Nanobody edits against a DUF6973 domain-containing protein from Dokdonia, worked as questions and answers

The target is a DUF6973 domain-containing protein from Dokdonia, and the binder is a nanobody.

Target sequence: MNVWAVVKSMDFKQLWSLFWLSARHPRFVIPTIRGTRKTVAICNKHYGKKQHLNGPENAFRHALWNMLIVHLSVRRGLPLQRSLAWAKRFTDLHEDFSPNAPLERAMDLHNNRVGRDLITSLCGQDEEQLVTQLLEMVPLSRKRTSLKEIQPCDTILVHLE

Starting binder, the first template: QVQLVETGGGLVQAGGSLRLSCVASGGLSGVVAVGWFRQAPGKERDFVAGILLRSNLTYYQDSVKGRFTISRDNAKNTVYLQMNSLKPEDTAVYYCKAVKRKSENSWKYDEVWGRGTLVTVSS

Every structure, contact and binding outcome here is a structure model's reasonable guess, computed rather than measured. Residues are numbered sequentially along each chain shown.

1. Q: Four edits enter the template together: Gly35Arg in CDR1, Arg54Lys and Tyr59Phe in CDR2, and Glu111Tyr in CDR3. In the template, Gly35 lightly touches target Leu140, Arg54 forms a salt bridge with target Glu136, Tyr59 packs against target Met137 and Ile156, and Glu111 packs against target Pro139. Does this combination disrupt the binder's association with the target?
A: Yes, association is predicted to be disrupted, and by a wide margin, so the template stays as it is. The model no longer places the binder with confidence, which leaves no new contacts to read. One plausible contributor is Gly35Arg, which brings a large charged side chain close to nonpolar Leu140, but four edits made together cannot be told apart.

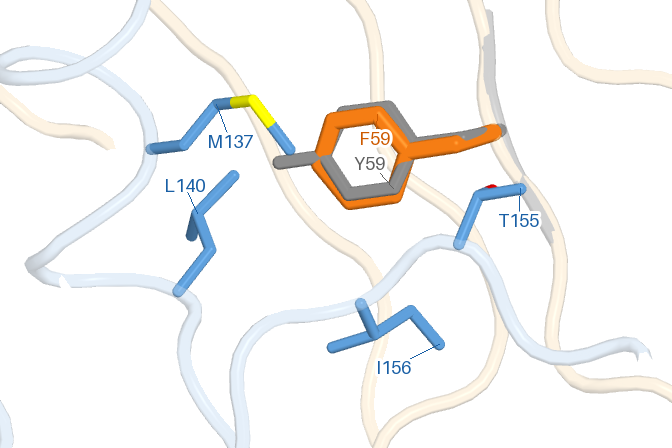
Close-up of Tyr59Phe laid onto the earlier design's pose, with the old side chain in gray, the new one in orange and target residues Met137, Leu140, Thr155 and Ile156 in blue. Here and below, any dashes link polar atoms that lie close in one sampled model; a bond that most other predictions lack is treated as absent in the text.

2. Q: Leu57 sits in CDR2 and only grazes target Leu118, Ser121 and Leu122. I'm tempted to drop its edit, Leu57Phe, from the panel. Would that mean missing a better binder?
A: Yes, keep it; it is predicted to bind better, and Phe57 joins the template. The new side chain packs firmly against Leu118, Ser121 and Leu122. Elsewhere, the salt bridge from binder Arg54 to target Glu136 is lost. The likely reason for the gain is size: a larger nonpolar ring covers more of a largely nonpolar patch.

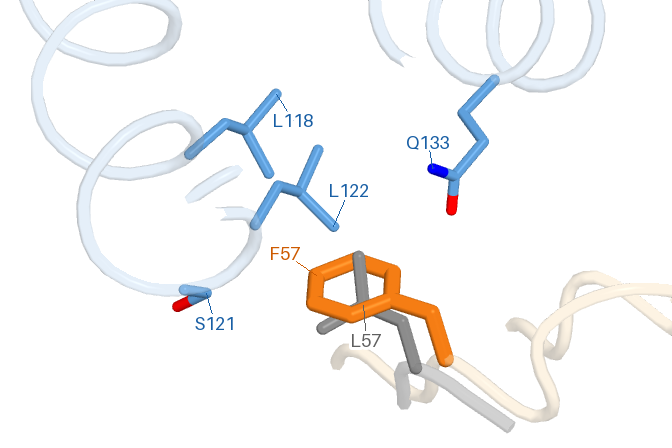
Close-up of Leu57Phe with target residues Leu118, Ser121, Leu122 and Gln133.

3. Q: The next variant combines Gly50Ser and Tyr59Leu in CDR2 with Val99Ile and Trp107Leu in CDR3. Gly50 lightly touches target Leu140, Tyr59 packs against Met137 and Ile156, Val99 against Pro139 and Leu140, and Trp107 against His46 and Leu135. Judge this variant: does binding to the target drop?
A: Yes, it is predicted to drop sharply, and the template is unchanged. Confidence in the binder's placement is lost, so no replacement contacts can be described. All four edits touch residues that face the target, and the result does not show which one matters.

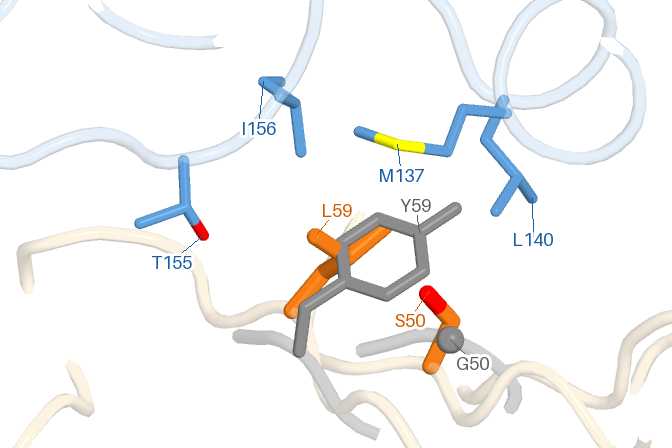
Close-up of Tyr59Leu and Gly50Ser with target residues Met137, Leu140, Thr155 and Ile156.

4. Q: Val32, in CDR1, packs against target Glu136. The edit is Val32Ala, which trims the side chain. Is this variant worse at binding the target than the running best?
A: No, it is predicted to be about equivalent, so the template keeps Val32 for now. Ala32 still packs against Glu136. A small nonpolar side chain apparently suffices here, probably because the partner is a charged residue that offers little reward for extra nonpolar bulk.

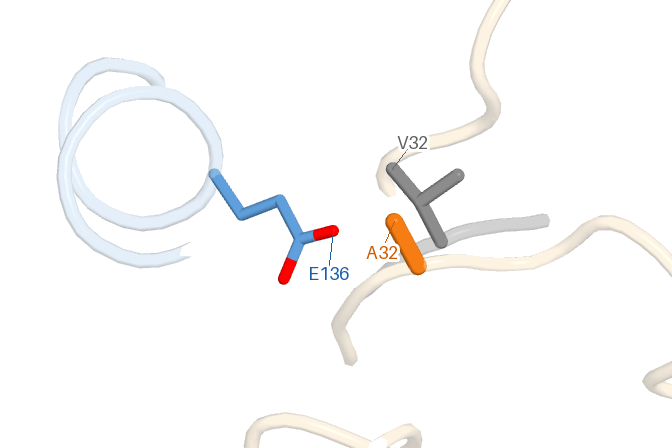
Close-up of Val32Ala with target residue Glu136.

5. Q: This variant carries Gly35Ala in CDR1, Phe57Leu in CDR2, and Val99Leu and Trp107Leu in CDR3. Gly35 lightly touches target Leu140, Phe57 packs against Leu118, Ser121 and Leu122, Val99 against Pro139 and Leu140, and Trp107 against His46 and Leu135. Does the combination disrupt the binder's association with the target?
A: Yes, association is predicted to be strongly disrupted, and none of the edits is carried forward. The model gives no trustworthy placement. Phe57Leu undoes the edit that helped on its own in variant 2, so losing that ring may account for part of the drop; the shares of the other three are unknown.

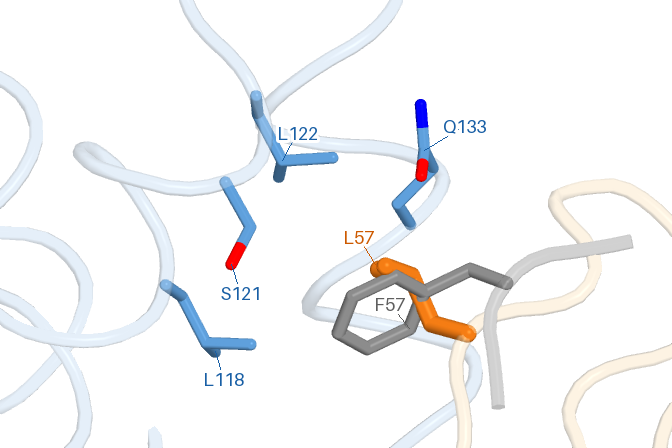
Close-up of Phe57Leu with target residues Leu118, Ser121, Leu122 and Gln133.

6. Q: Here Ala33Ser in CDR1 comes with Val99Ala, Trp107Gly and Tyr109Phe in CDR3. Ala33 lightly touches target Glu136 and Leu140, Val99 packs against Pro139 and Leu140, Trp107 against His46 and Leu135, and Tyr109 against Leu135 and Pro139. I'm tempted to drop this variant from the panel. Would that mean missing a better binder?
A: Yes, keep it; it is predicted to bind better, and all four edits enter the template. Ser33 now hydrogen-bonds to the backbone of Glu136 and packs against Glu136 and Leu140. Ala99 keeps Pro139 only, Gly107 makes a hydrogen bond to His46 through its own backbone, and Phe109 keeps both of its partners. The polar serine's new bond is a plausible source of the gain, though the edits are not separated.

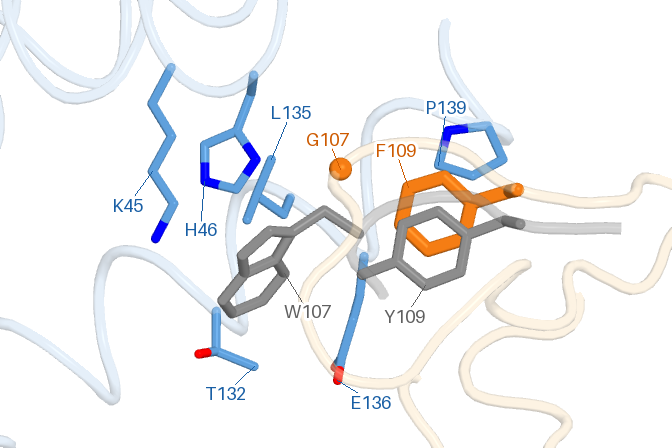
Close-up of Tyr109Phe and Trp107Gly with target residues Lys45, His46, Thr132, Leu135, Glu136 and Pro139.

7. Q: Two edits are made: Val32Ala in CDR1, where Val32 packs against target Glu136, and Gly107Trp in CDR3, where Gly107 has only its backbone hydrogen bond to His46. Judge this variant: does binding to the target drop?
A: No, it is predicted to climb, and both edits are carried forward. Ala32 still packs against Glu136, while Trp107 reaches Ile42, His46, Tyr47, Phe60, Val131 and Leu135. Val32Ala made little difference alone in an earlier template, so the likelier source is the large aromatic side chain filling a mostly nonpolar pocket that glycine leaves empty.

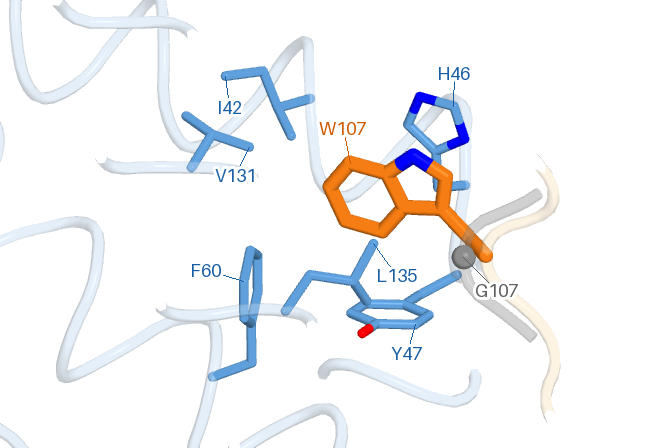
Close-up of Gly107Trp with target residues Ile42, His46, Tyr47, Phe60, Val131 and Leu135.

8. Q: Tyr59, in CDR2, packs against target Met137 and Ile156. Now Tyr59Leu is tried alone. Is this variant worse at binding the target than the running best?
A: No, it is predicted to be about equivalent, and the template keeps Tyr59. Leu59 holds Met137 but loses Ile156. Among other shifts, binder Glu44 gains a salt bridge with target Lys143 and Arg54 one with Glu136, while Ala32 loses its packing on Glu136 and Glu111 its packing on Pro139. Leucine is still nonpolar, which may be enough beside Met137.

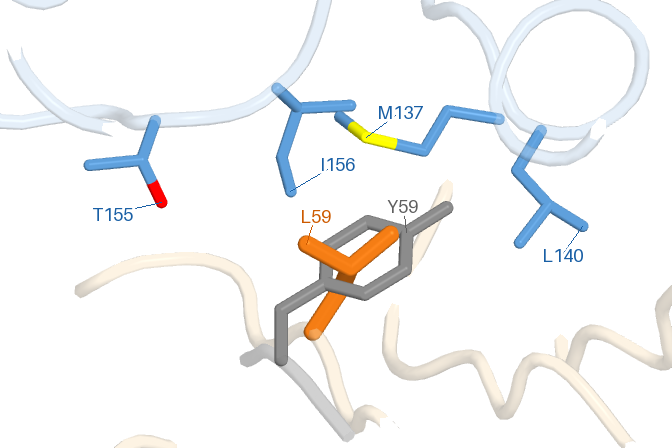
Close-up of Tyr59Leu with target residues Met137, Leu140, Thr155 and Ile156.

9. Q: Arg54Lys in CDR2 is paired with Asn105Gly in CDR3. In the current template Arg54 only grazes target Thr132 and Glu136, and Asn105 has no steady contact with the target. Does the pair disrupt the binder's association with the target?
A: No, association is predicted to be essentially unaffected, and the template stands. Neither Lys54 nor Gly105 makes a steady contact, though binder Arg101 picks up a salt bridge with Glu136. The simplest reading is that these two positions had little contact to lose.

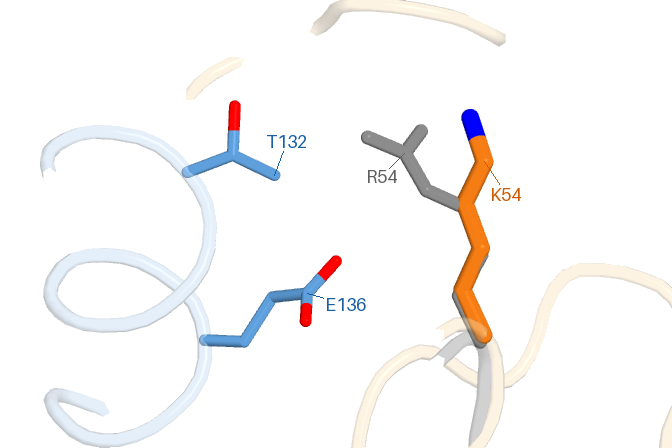
Close-up of Arg54Lys with target residues Thr132 and Glu136.

10. Q: Arg54Asp in CDR2 joins Ala99Tyr, Phe109Leu and Glu111Ser in CDR3. Arg54 grazes target Thr132 and Glu136, Ala99 packs against Pro139, Phe109 against Leu135 and Pro139, and Glu111 against Pro139. I'm tempted to drop this variant from the panel. Would that mean missing a better binder?
A: No, drop it; binding is predicted to decline by a large margin, and the template is kept. No confident placement remains to supply new contacts. Arg54Asp puts a negative charge near negatively charged Glu136, which may contribute, but three other edits share the result.

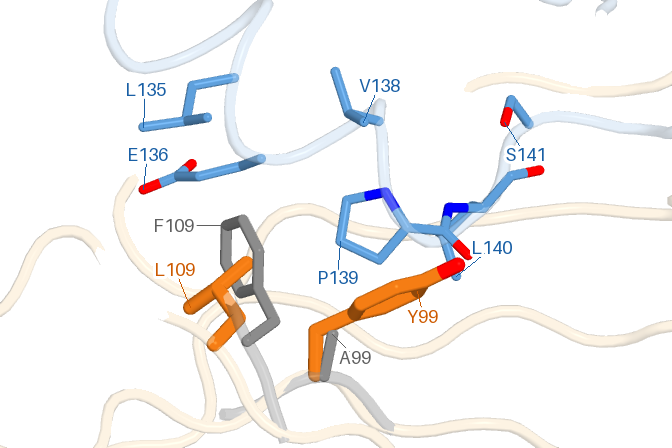
Close-up of Phe109Leu and Ala99Tyr laid onto the earlier design's pose, with target residues Leu135, Glu136, Val138, Pro139, Leu140 and Ser141.

11. Q: Phe109, in CDR3, packs against target Leu135 and Pro139. The edit is Phe109Trp. Judge this variant: does binding to the target drop?
A: No, it is predicted to hold about steady, and Phe109 stays in the template. Trp109 keeps Leu135 and Pro139 and adds Glu136, while binder Asp62 loses its packing on target Cys153. One aromatic side chain replaces another, which probably explains why so little changes.

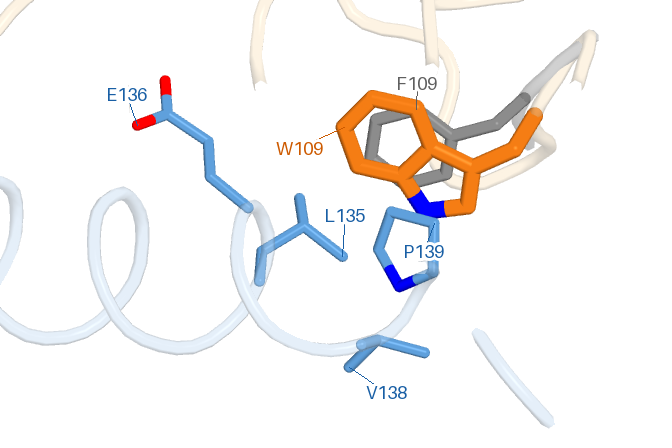
Close-up of Phe109Trp with target residues Leu135, Glu136, Val138 and Pro139.

12. Q: Val34, in CDR1, makes only slight contact with target Leu140. The edit is Val34Ile. Is this variant worse at binding the target than the running best?
A: No, it is predicted to be about equivalent, and the template does not change. Ile34 touches Leu140 just as lightly. Swapping one nonpolar side chain for a slightly larger one seems to matter little at the edge of the contact.

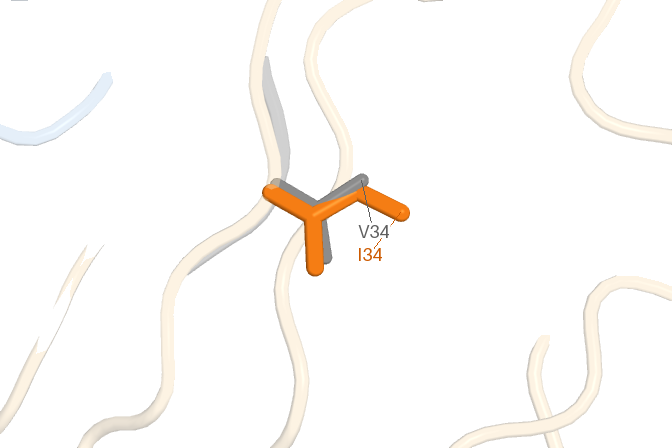
Close-up of Val34Ile, with no target residue close enough to be drawn.

13. Q: Ser33, in CDR1, hydrogen-bonds to the backbone of target Glu136 and packs against Leu140. The edit is Ser33Leu, made alone. Does it disrupt the binder's association with the target?
A: Yes, association is predicted to be badly disrupted, and Ser33 remains. Leu33 packs against Pro139 and Leu140, but the bond to Glu136 is gone. Binder Phe57 also loses Leu122, while Phe37 and Arg45 gain contacts with Arg142. Leucine's side chain cannot hydrogen-bond, which is a likely part of the reason, though perhaps not enough to explain so large a fall.

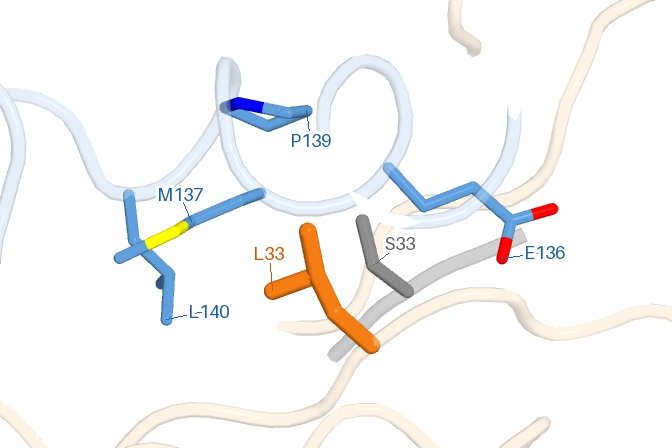
Close-up of Ser33Leu with target residues Glu136, Met137, Pro139 and Leu140.

14. Q: Leu52, in CDR2, packs against target Gln133, Glu136 and Met137. I'm tempted to drop Leu52Ile from the panel. Would that mean missing a better binder?
A: No, it is predicted to bind about the same, and Leu52 is retained. Ile52 packs against the same three residues, as expected for a nonpolar side chain of equal size. Binder Arg54 and Arg101 each gain a salt bridge with Glu136, yet the predicted outcome barely moves.

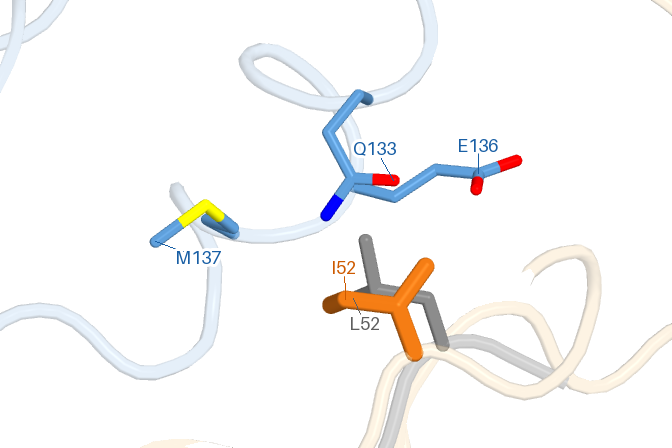
Close-up of Leu52Ile with target residues Gln133, Glu136 and Met137.

15. Q: Val34Ile and Gly35Asp in CDR1 are combined with Gly50Arg and Arg54Tyr in CDR2. Val34, Gly35 and Gly50 each lightly touch target Leu140, and Arg54 grazes Thr132 and Glu136. Judge this variant: does binding to the target drop?
A: Yes, it is predicted to drop steeply, and the template is untouched. The binder has no dependable placement, so its contacts cannot be compared. Val34Ile was harmless alone; a likelier problem is the charge that Gly35Asp and Gly50Arg bring near nonpolar Leu140, although neither is tested singly.

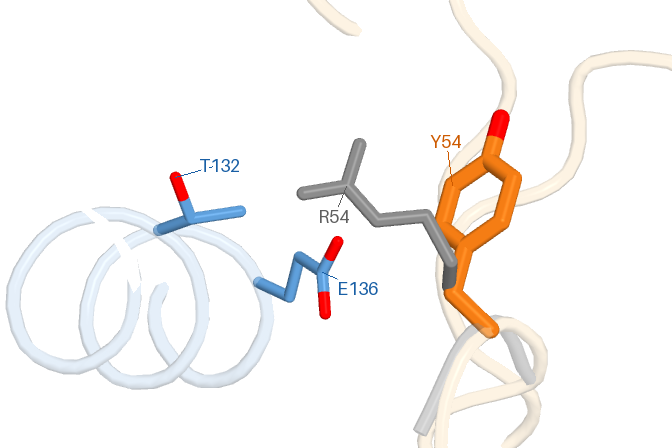
Close-up of Arg54Tyr laid onto the earlier design's pose, with target residues Thr132 and Glu136.

16. Q: This variant has Ser33Tyr in CDR1, Arg54Asn in CDR2, and Lys97Ile and Phe109Trp in CDR3. Ser33 hydrogen-bonds to the backbone of target Glu136 and packs against Leu140, Arg54 grazes Thr132 and Glu136, Lys97 hydrogen-bonds to the backbone of Pro139, and Phe109 packs against Leu135 and Pro139. Is it worse at binding the target than the running best?
A: Yes, it is predicted to be much worse, and nothing is carried forward. The model loses its confident placement. Phe109Trp was tolerated alone, so suspicion falls on the rest; isoleucine, for one, cannot replace the hydrogen bond made by the Lys97 side chain.

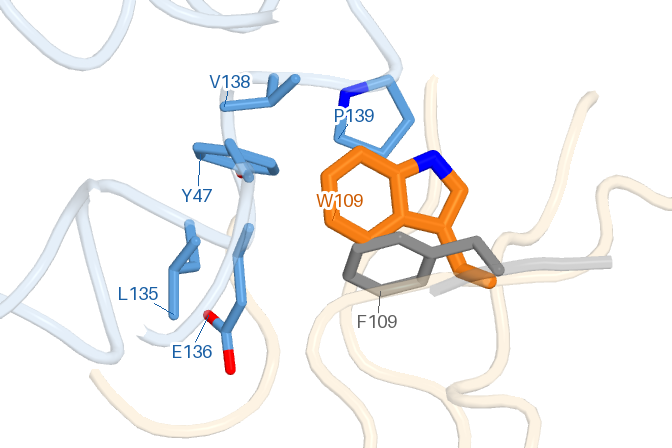
Close-up of Phe109Trp with target residues Tyr47, Leu135, Glu136, Val138 and Pro139.

17. Q: Ser33Pro in CDR1, Phe57His in CDR2, and Arg101Gln and Phe109Leu in CDR3 are made together. Ser33 hydrogen-bonds to the backbone of target Glu136 and packs against Leu140, Phe57 packs against Leu118, Ser121 and Leu122, Arg101 grazes Thr132, Leu135 and Glu136, and Phe109 packs against Leu135 and Pro139. Does the combination disrupt the binder's association with the target?
A: Yes, association is predicted to be disrupted, and the template stays. Pro33 packs against Glu136, Pro139 and Leu140 without the hydrogen bond, His57 only brushes Leu122 and Gln133, Gln101 has no steady contact, and Leu109 keeps Pro139 alone. New salt bridges from Glu44 to Lys143 and from Arg54 to Glu136 do not rescue it. The more polar histidine suits the Leu118 and Leu122 patch less well, a likely but unisolated contributor.

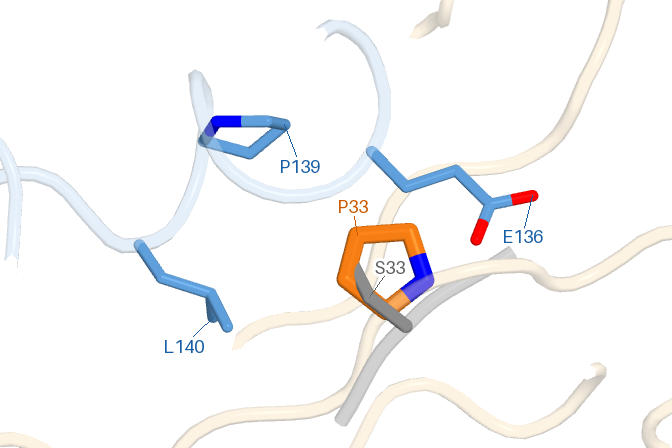
Close-up of Ser33Pro with target residues Glu136, Pro139 and Leu140.

The overall best is the template set by variant 7, predicted to bind far better than the starting design. It differs from the start by Val32Ala, Ala33Ser, Leu57Phe, Val99Ala and Tyr109Phe, and it keeps the original Trp107.

Final binder: QVQLVETGGGLVQAGGSLRLSCVASGGLSGVASVGWFRQAPGKERDFVAGILLRSNFTYYQDSVKGRFTISRDNAKNTVYLQMNSLKPEDTAVYYCKAAKRKSENSWKFDEVWGRGTLVTVSS

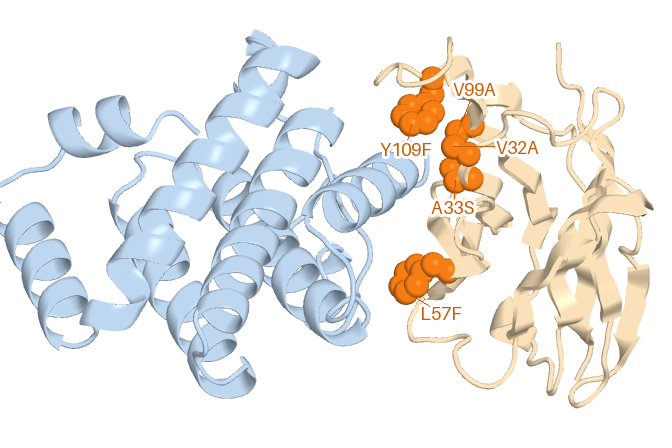
The whole final complex, with the target in pale blue, the binder in pale orange and the side chains that differ from the start shown as orange spheres.

What does this target want from a binder? The predictions favor large aromatic side chains at two positions: Phe57 against Leu118, Ser121 and Leu122, the clearest single gain, and Trp107 in the pocket lined by Ile42, His46, Tyr47, Phe60, Val131 and Leu135, where it is favored over glycine. Position 109 accepts phenylalanine or tryptophan against Leu135 and Pro139; leucine appears there only in losing combinations. Position 33 favors a small polar serine that can bond to the backbone of Glu136, and leucine there is costly even alone. Lys97, bonded to the backbone of Pro139, looks worth keeping, though its replacement was never tested singly.

Other positions are more forgiving. Position 32 needs only a small nonpolar side chain, position 52 takes leucine or isoleucine, and position 59 takes tyrosine or leucine. Extra salt bridges to Glu136 bring no clear predicted benefit. The predictions advise against bulk or charge at Gly35 and Gly50 beside Leu140, and against a negative charge at position 54 near Glu136, but those warnings come from combined edits and remain tentative.